Substitutions in a nanobody designed against ribosomal protein bS20

The target is small ribosomal subunit protein bS20 from Dadabacteria bacterium.

Target sequence: MGLRTKSAQKKHRQNLKRRERNRFVTSTLKTKIKRYSEVVENEDIEQSQTLLKELVSLTDKAATKGVIHKKKASRYVSRFSKKLSDLSQSAGS

Starting nanobody, numbered sequentially along the chain: QVQLQESGGGLVQPGGSLRLSCAASGSVSSIDFNGWYRQPPGKQREWVATITRSGTTYYADSVKGRFAISRDNAKNTVYLQMNDLKPEDTAVYYCNAFHGTGISWGQGTQVTVSS

Predicted starting complex, target first:
Amino acid sequence: MGLRTKSAQKKHRQNLKRRERNRFVTSTLKTKIKRYSEVVENEDIEQSQTLLKELVSLTDKAATKGVIHKKKASRYVSRFSKKLSDLSQSAGS
Amino acid sequence: QVQLQESGGGLVQPGGSLRLSCAASGSVSSIDFNGWYRQPPGKQREWVATITRSGTTYYADSVKGRFAISRDNAKNTVYLQMNDLKPEDTAVYYCNAFHGTGISWGQGTQVTVSS
Repeated sequence: MGLRTKSAQKKHRQNLKRRERNRFVTSTLKTKIKRYSEVVENEDIEQSQTLLKELVSLTDKAATKGVIHKKKASRYVSRFSKKLSDLSQSAGS
Repeated sequence: QVQLQESGGGLVQPGGSLRLSCAASGSVSSIDFNGWYRQPPGKQREWVATITRSGTTYYADSVKGRFAISRDNAKNTVYLQMNDLKPEDTAVYYCNAFHGTGISWGQGTQVTVSS
């Protein structure tokens, strides 16, 4: 009885910590997505490349941890990669 | 500095398969992720697939289920297996690598899907 009660309290605390971490990860991702969009609009190719690298890493990590669904991560990577590709048509040649 | 060389392009009939290779040299340990892109005739370059350092793969909707990106770390080579090829897959295919000092691109390899 007491062990199940303490186990239930521990599980509740762990769920609260997980929800808080997930909110932080999602908020961080949203902030970086906004910054990336601004930098791409300013046609700053080098900063756009740096931010894309960070965004792909964060998105992949979030999907691996289950913070976002794999389908959402795929849509994000697609959108980010397309934006940079459109901007840097001359960078690869 | 990272250098990339694509190979494996060619002419293939609809429904056929090709395997593209992207060999990396130089500072290869600094590579964070690799991608494949393509530029169809008269169109802008578009993203096809990405493989991350952890090995996770991502695909454009137009190629999901038909294309597979993979990596052989011992050979420093990234592959794009292209199955069930269609005429709209005709393009110059480029690989890239995002690394500590920026992005490196290959020179491209032509893939033509025509009957």

Every structure and binding change described here is computed rather than measured.

Could I103E, in CDR3, give the binder a tighter hold on the target? Yes, a tighter hold is predicted. Isoleucine only rests against target Q49, while glutamate keeps that contact and adds a hydrogen bond, which plausibly suits the polar amide better. Elsewhere, the backbones of binder R45 and T57 gain hydrogen bonds to target Q89 and K70, respectively. This variant becomes the template, the design on which further substitutions are made.

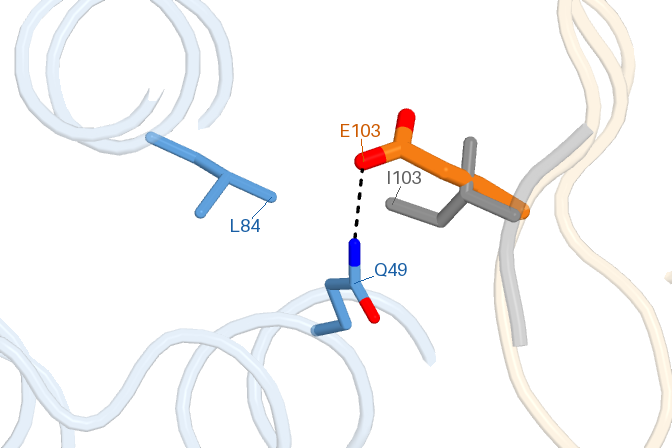
I103E beside target Q49 and L84, with the old side chain in gray, the new one in orange and target residues in blue. The close-ups each come from a single predicted structure, whose polar contacts are dashed; the text counts only contacts that most of the models share.

Is the variant with F33Y in CDR1 and F98Q in CDR3 expected to keep, gain or lose binding? It is likely to lose a great deal. In the template, both phenylalanines lie against target L52 and K53, with F33 also reaching V56 and F98 reaching Q49 and L84. More polar side chains may suit this largely hydrophobic patch poorly, but the variant cannot be placed reliably, so its contacts are unknown.

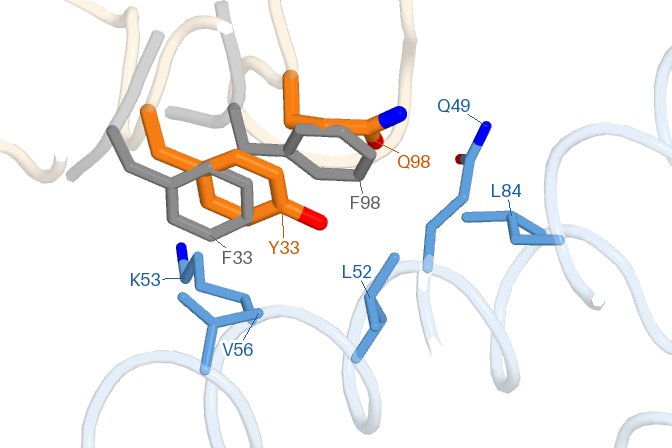
F33Y and F98Q with target Q49, L52, K53, V56 and L84.

Does combining T50F in CDR2 with E103S enhance binding? No, it reduces predicted binding. Phenylalanine leans on target V77 and S81, where threonine only grazes V77. Serine keeps the hydrogen bond to target Q49 but gives up the packing, and the binder also loses contacts with target K70. Either substitution could be responsible.

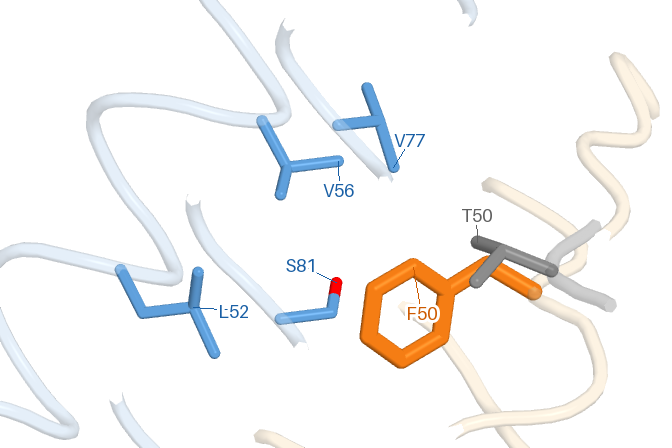
T50F among target L52, V56, V77 and S81.

How would you describe the impact of Y58R, in CDR2, on binding? Strongly negative, most likely. The template's tyrosine forms a hydrogen bond with target D60 and lies across D60, K70, A73, S74 and V77. A flexible, charged arginine probably cannot replace that broad ring, though the prediction offers no dependable arrangement to inspect.

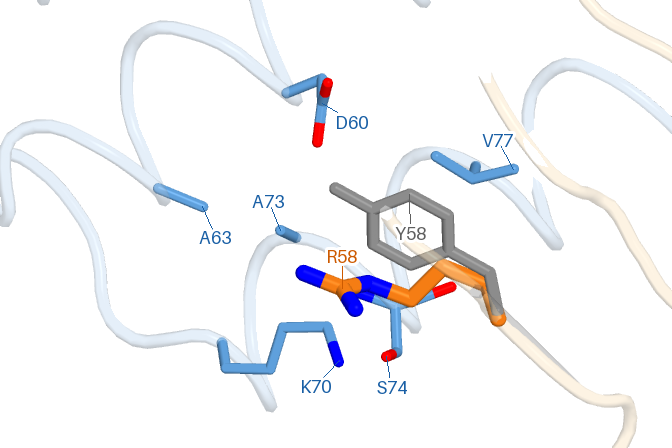
Y58R laid onto the template's pose, with target D60, A63, K70, A73, S74 and V77.

Any binding penalty from T52V in CDR2 with T101S in CDR3? None; the prediction shows a bonus. Valine has threonine's shape without its hydroxyl, so it stays against target D60 but drops the hydrogen bond. Binder position 101 has no lasting contact before or after. The contacts do not explain the gain, and both substitutions enter the template.

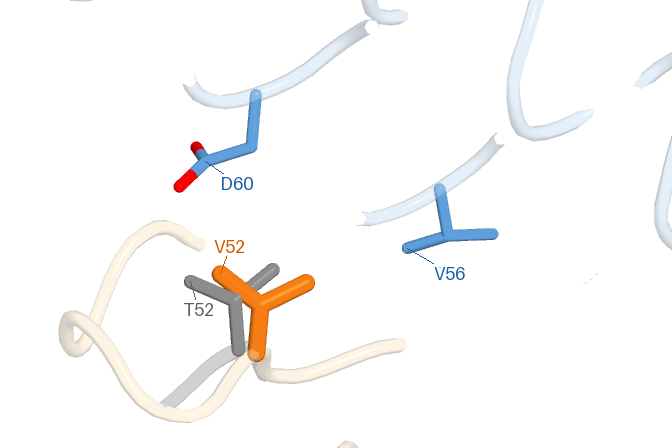
T52V next to target V56 and D60.

Could F33Y alone tighten the binder's hold? No, the modelled hold is far looser. Tyrosine still meets target K53 and V56 but loses L52, and binder R45 loses its backbone hydrogen bond to target Q89. The added hydroxyl may be hard to accommodate beside a leucine, which offers it no bonding partner.

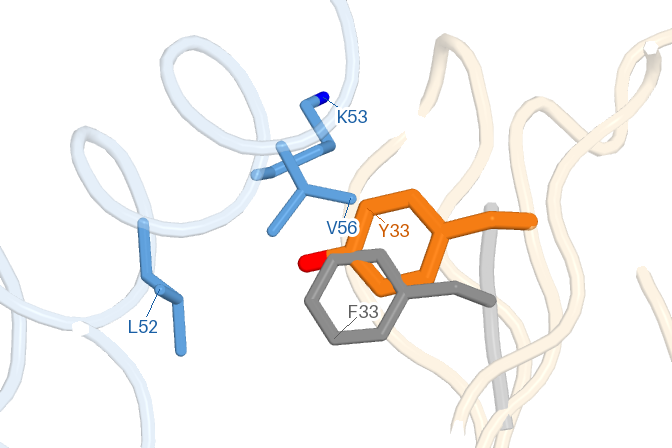
F33Y with target L52, K53 and V56.

Should we expect H99D with G102W, both in CDR3, to keep, gain or lose binding? A large loss is likely. The backbone hydrogen bond from binder H99 to target K53 disappears, and tryptophan finds no stable contact where glycine brushes target Q49 and K53. Contacts with target D60, S85 and Q89 go too, suggesting that the altered loop disturbs the wider interface.

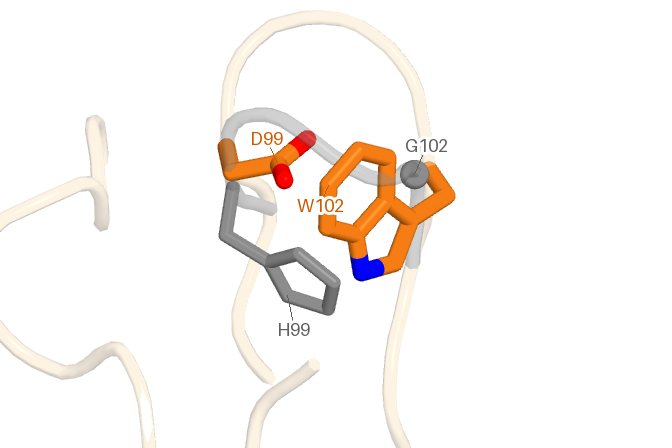
H99D and G102W, with the old binder laid onto the new pose and no target residue near enough to draw.

Does the CDR3 pair G100L and E103L enhance binding? No, it sharply reduces computed binding. Binder position 100 only skims target K53 with either residue, while L103 touches target Q49 without glutamate's hydrogen bond. Losing that polar side chain may matter, as may losing glycine's backbone freedom. A new salt bridge from binder D32 to target K53 does not make up the difference.

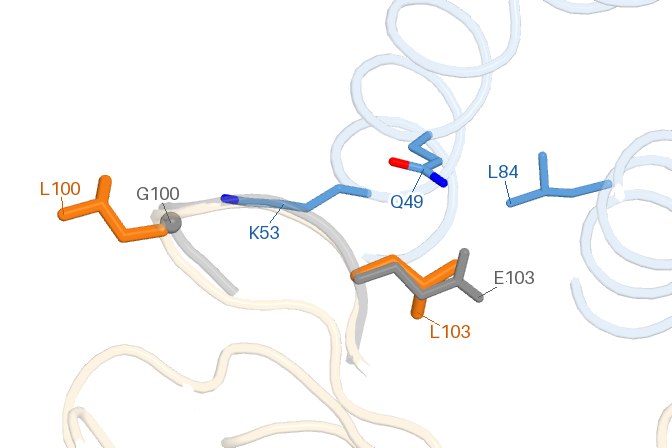
G100L and E103L near target Q49, K53 and L84.

What impact does F33Y with G100E have on binding? A very negative one, most likely. Tyrosine again misses target L52. Glutamate could in principle pair with target K53, which the glycine just reaches, but it settles on no partner. Binder Y37 and R45 also lose contacts with target S85 and Q89.

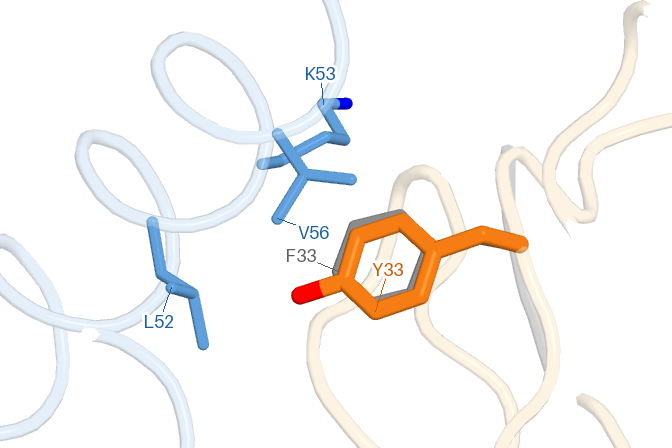
F33Y beside target L52, K53 and V56.

Is there a binding penalty from F33M? Yes, a penalty is predicted. Methionine touches the same target residues as phenylalanine, L52, K53 and V56, and binder D32 even gains a salt bridge to K53. The contacts alone do not account for the loss, though a rigid ring may fit here better than a flexible chain.

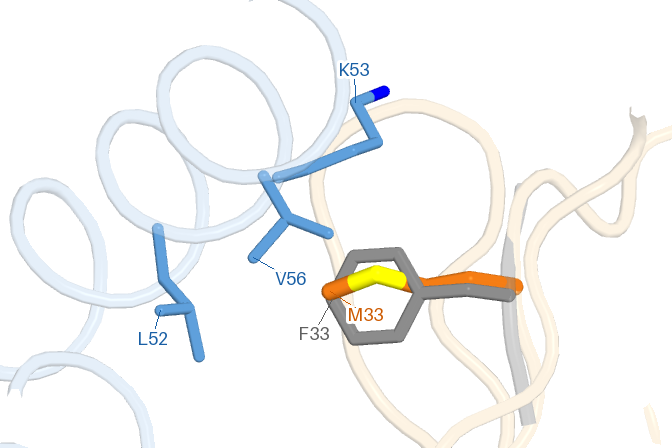
F33M with target L52, K53 and V56.

Could F33W with F98R give the binder a firmer hold? No, a much looser one is expected. The variant has no trustworthy placement to compare with the template, whose two rings cover the patch around target L52. Tryptophan may be too bulky, and arginine would bring a positive charge near target K53, but their effects cannot be separated.

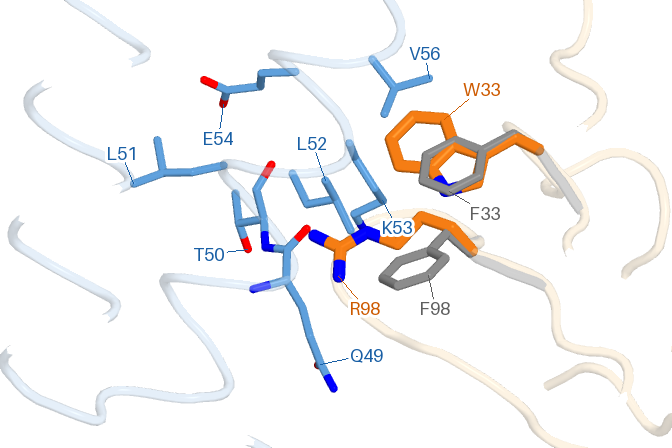
F33W and F98R laid onto the template's pose, with target Q49 through E54 and V56.

Would the CDR2 pair Y58M and Y59Q keep, gain or lose binding? It is likely to lose heavily. Binder Y58 bonds to target D60 and covers A73, S74 and V77, whereas binder Y59 hardly reaches S74. That makes Y58M the more plausible cause, although the modelled complex is too uncertain to show new contacts.

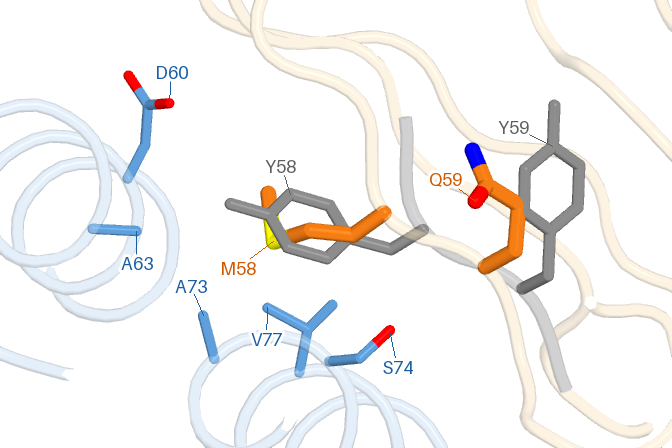
Y58M and Y59Q with target D60, A63, A73, S74 and V77.

Does the E103V variant enhance binding? No, binding is predicted to fall. Valine sits against target Q49 but cannot form glutamate's hydrogen bond. Together with the starting isoleucine, this suggests that a hydrophobic side chain serves less well here than a long, acidic one.

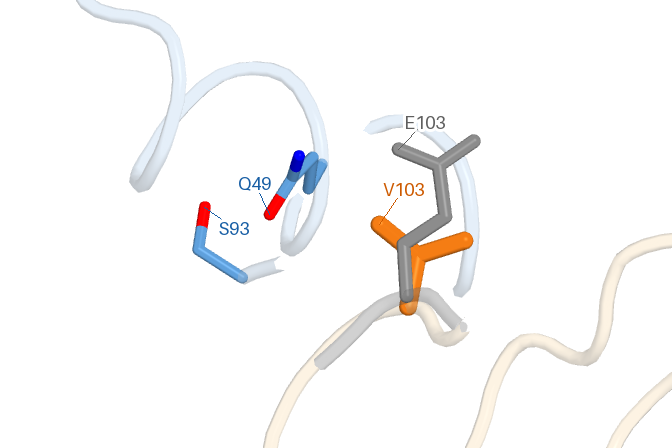
E103V with target Q49 and S93.

How would you describe the impact of F33I with F98H? Negligible, most likely. Isoleucine keeps target K53 and V56 but loses L52, while histidine keeps L52 and K53 but loses Q49 and L84. New contacts from binder R45 to target S85 and from binder T50 to target V77 may compensate. This pair of replacements is tolerated, but the template stays unchanged.

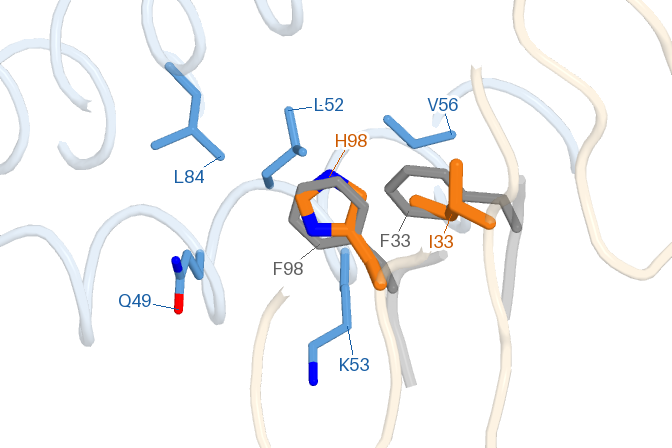
F33I and F98H among target Q49, L52, K53, V56 and L84.

Any cost to binding from Y58L? Yes, a large predicted penalty. Leucine touches target K70, A73 and V77, but loses tyrosine's contact with S74 and its hydrogen bond to D60. Hydrophobic bulk alone seems insufficient, and all the replacements tried here are consistent with a need for the ring, its hydroxyl or both.

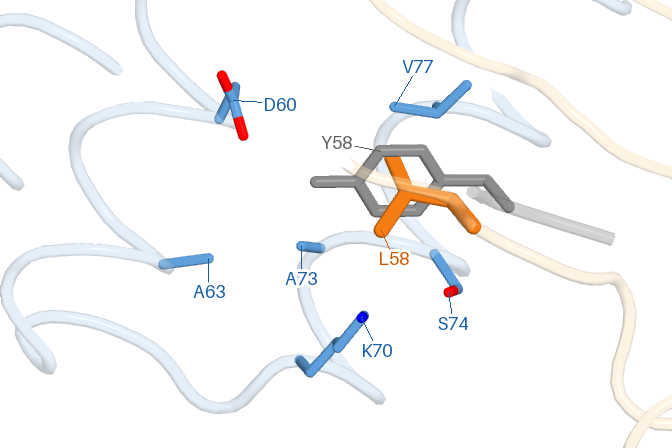
Y58L with target D60, A63, K70, A73, S74 and V77.

Could T56S in CDR2 with F98M tighten the hold on the target? Yes, the computed hold is tighter. Serine preserves threonine's hydrogen bond to target D60, and methionine retains target Q49 and K53 while releasing L52 and L84. Binder Q39 gains a hydrogen bond to target Q89 and binder D32 meets K53, although binder E103 loses its bond to Q49. The benefit may come from this broader adjustment, and neither substitution can be credited alone. Both join the template.

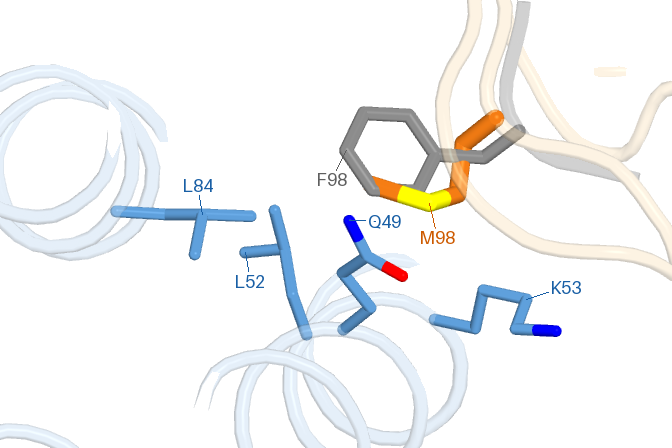
F98M beside target Q49, L52, K53 and L84.

Is S54Q with T57D, both in CDR2, expected to keep, gain or lose binding? It is likely to keep it. Glutamine gives up serine's hydrogen bond to target D60, perhaps offset by a new one from the backbone of binder S56. Binder position 57 bonds to target K70 through its backbone, which aspartate also does. Neither substitution is carried forward.

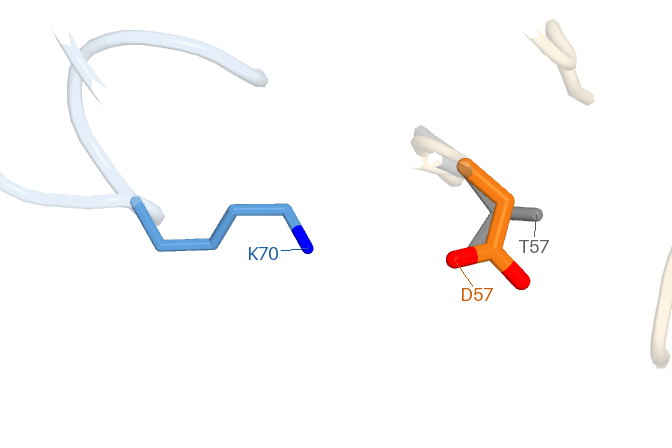
T57D with target K70.

Does F33Y with S56K enhance binding? No, it reduces modelled binding. Tyrosine once more loses target L52, while the long lysine bonds to target T64 in place of serine's partner, D60. The bond from binder Q39 to target Q89 also goes. The earlier result for F33Y alone makes it a suspect, leaving lysine's contribution unclear.

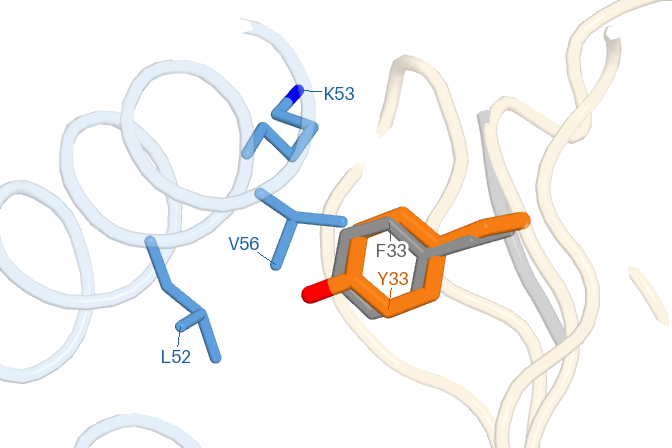
F33Y next to target L52, K53 and V56.

What is the impact of T50W with H99E on binding? Strongly negative, most likely. Tryptophan presses on target L52, V56 and V77, where threonine only brushes V77 and S81, and glutamate loses histidine's backbone bond to target K53. The binder shifts, separating its F33 from target L52 and its Y37 from target S85. The large ring may wedge it out of place, but H99E could also contribute.

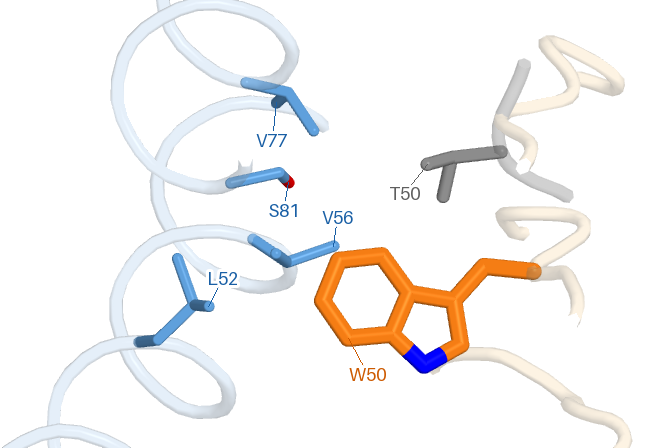
T50W among target L52, V56, V77 and S81.

The best design overall carries T52V, T56S, F98M, T101S and I103E, and is predicted to bind far better than the starting nanobody, with a confidently modelled interface.

Final sequence: QVQLQESGGGLVQPGGSLRLSCAASGSVSSIDFNGWYRQPPGKQREWVATIVRSGSTYYADSVKGRFAISRDNAKNTVYLQMNDLKPEDTAVYYCNAMHGSGESWGQGTQVTVSS

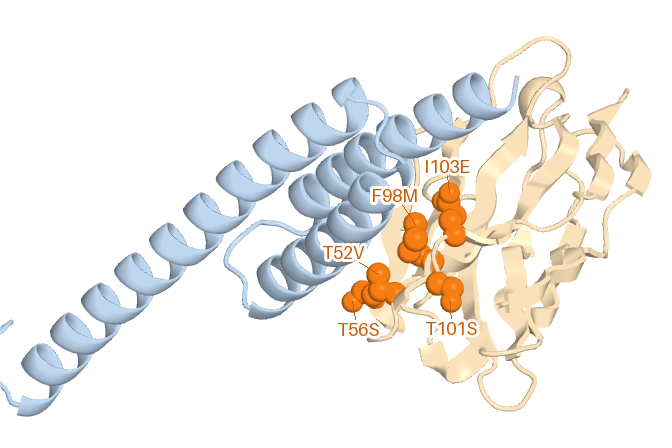
The final complex, with the target in pale blue, the binder in pale orange and side chains that differ from the start as orange spheres.

Against this helical target, the predictions favor tyrosine at binder position 58, bonding to target D60 and covering the stretch from K70 to V77. Small hydroxyl side chains at binder positions 54 and 56 also engage D60, though the bond from 54 appears dispensable and valine serves at 52. The patch at target L52, K53 and V56 favors phenylalanine at binder position 33, with isoleucine tolerated alongside H98. Binder position 98 accepts phenylalanine or, alongside T56S, methionine. At 103, glutamate is preferred to hydrophobic residues near target Q49, even though its hydrogen bond does not persist in the final design. Binder framework residues Y37, Q39, R45 and W47 contact the target from V77 to Q89, but no variant tests them.

The predictions disfavor replacing binder Y58 or putting tyrosine or methionine at 33. With less certainty, because the substitutions come in pairs, they also disfavor large aromatics at 50, glutamine or arginine at 98, acidic residues at 99, and larger replacements for the glycines at 100 and 102.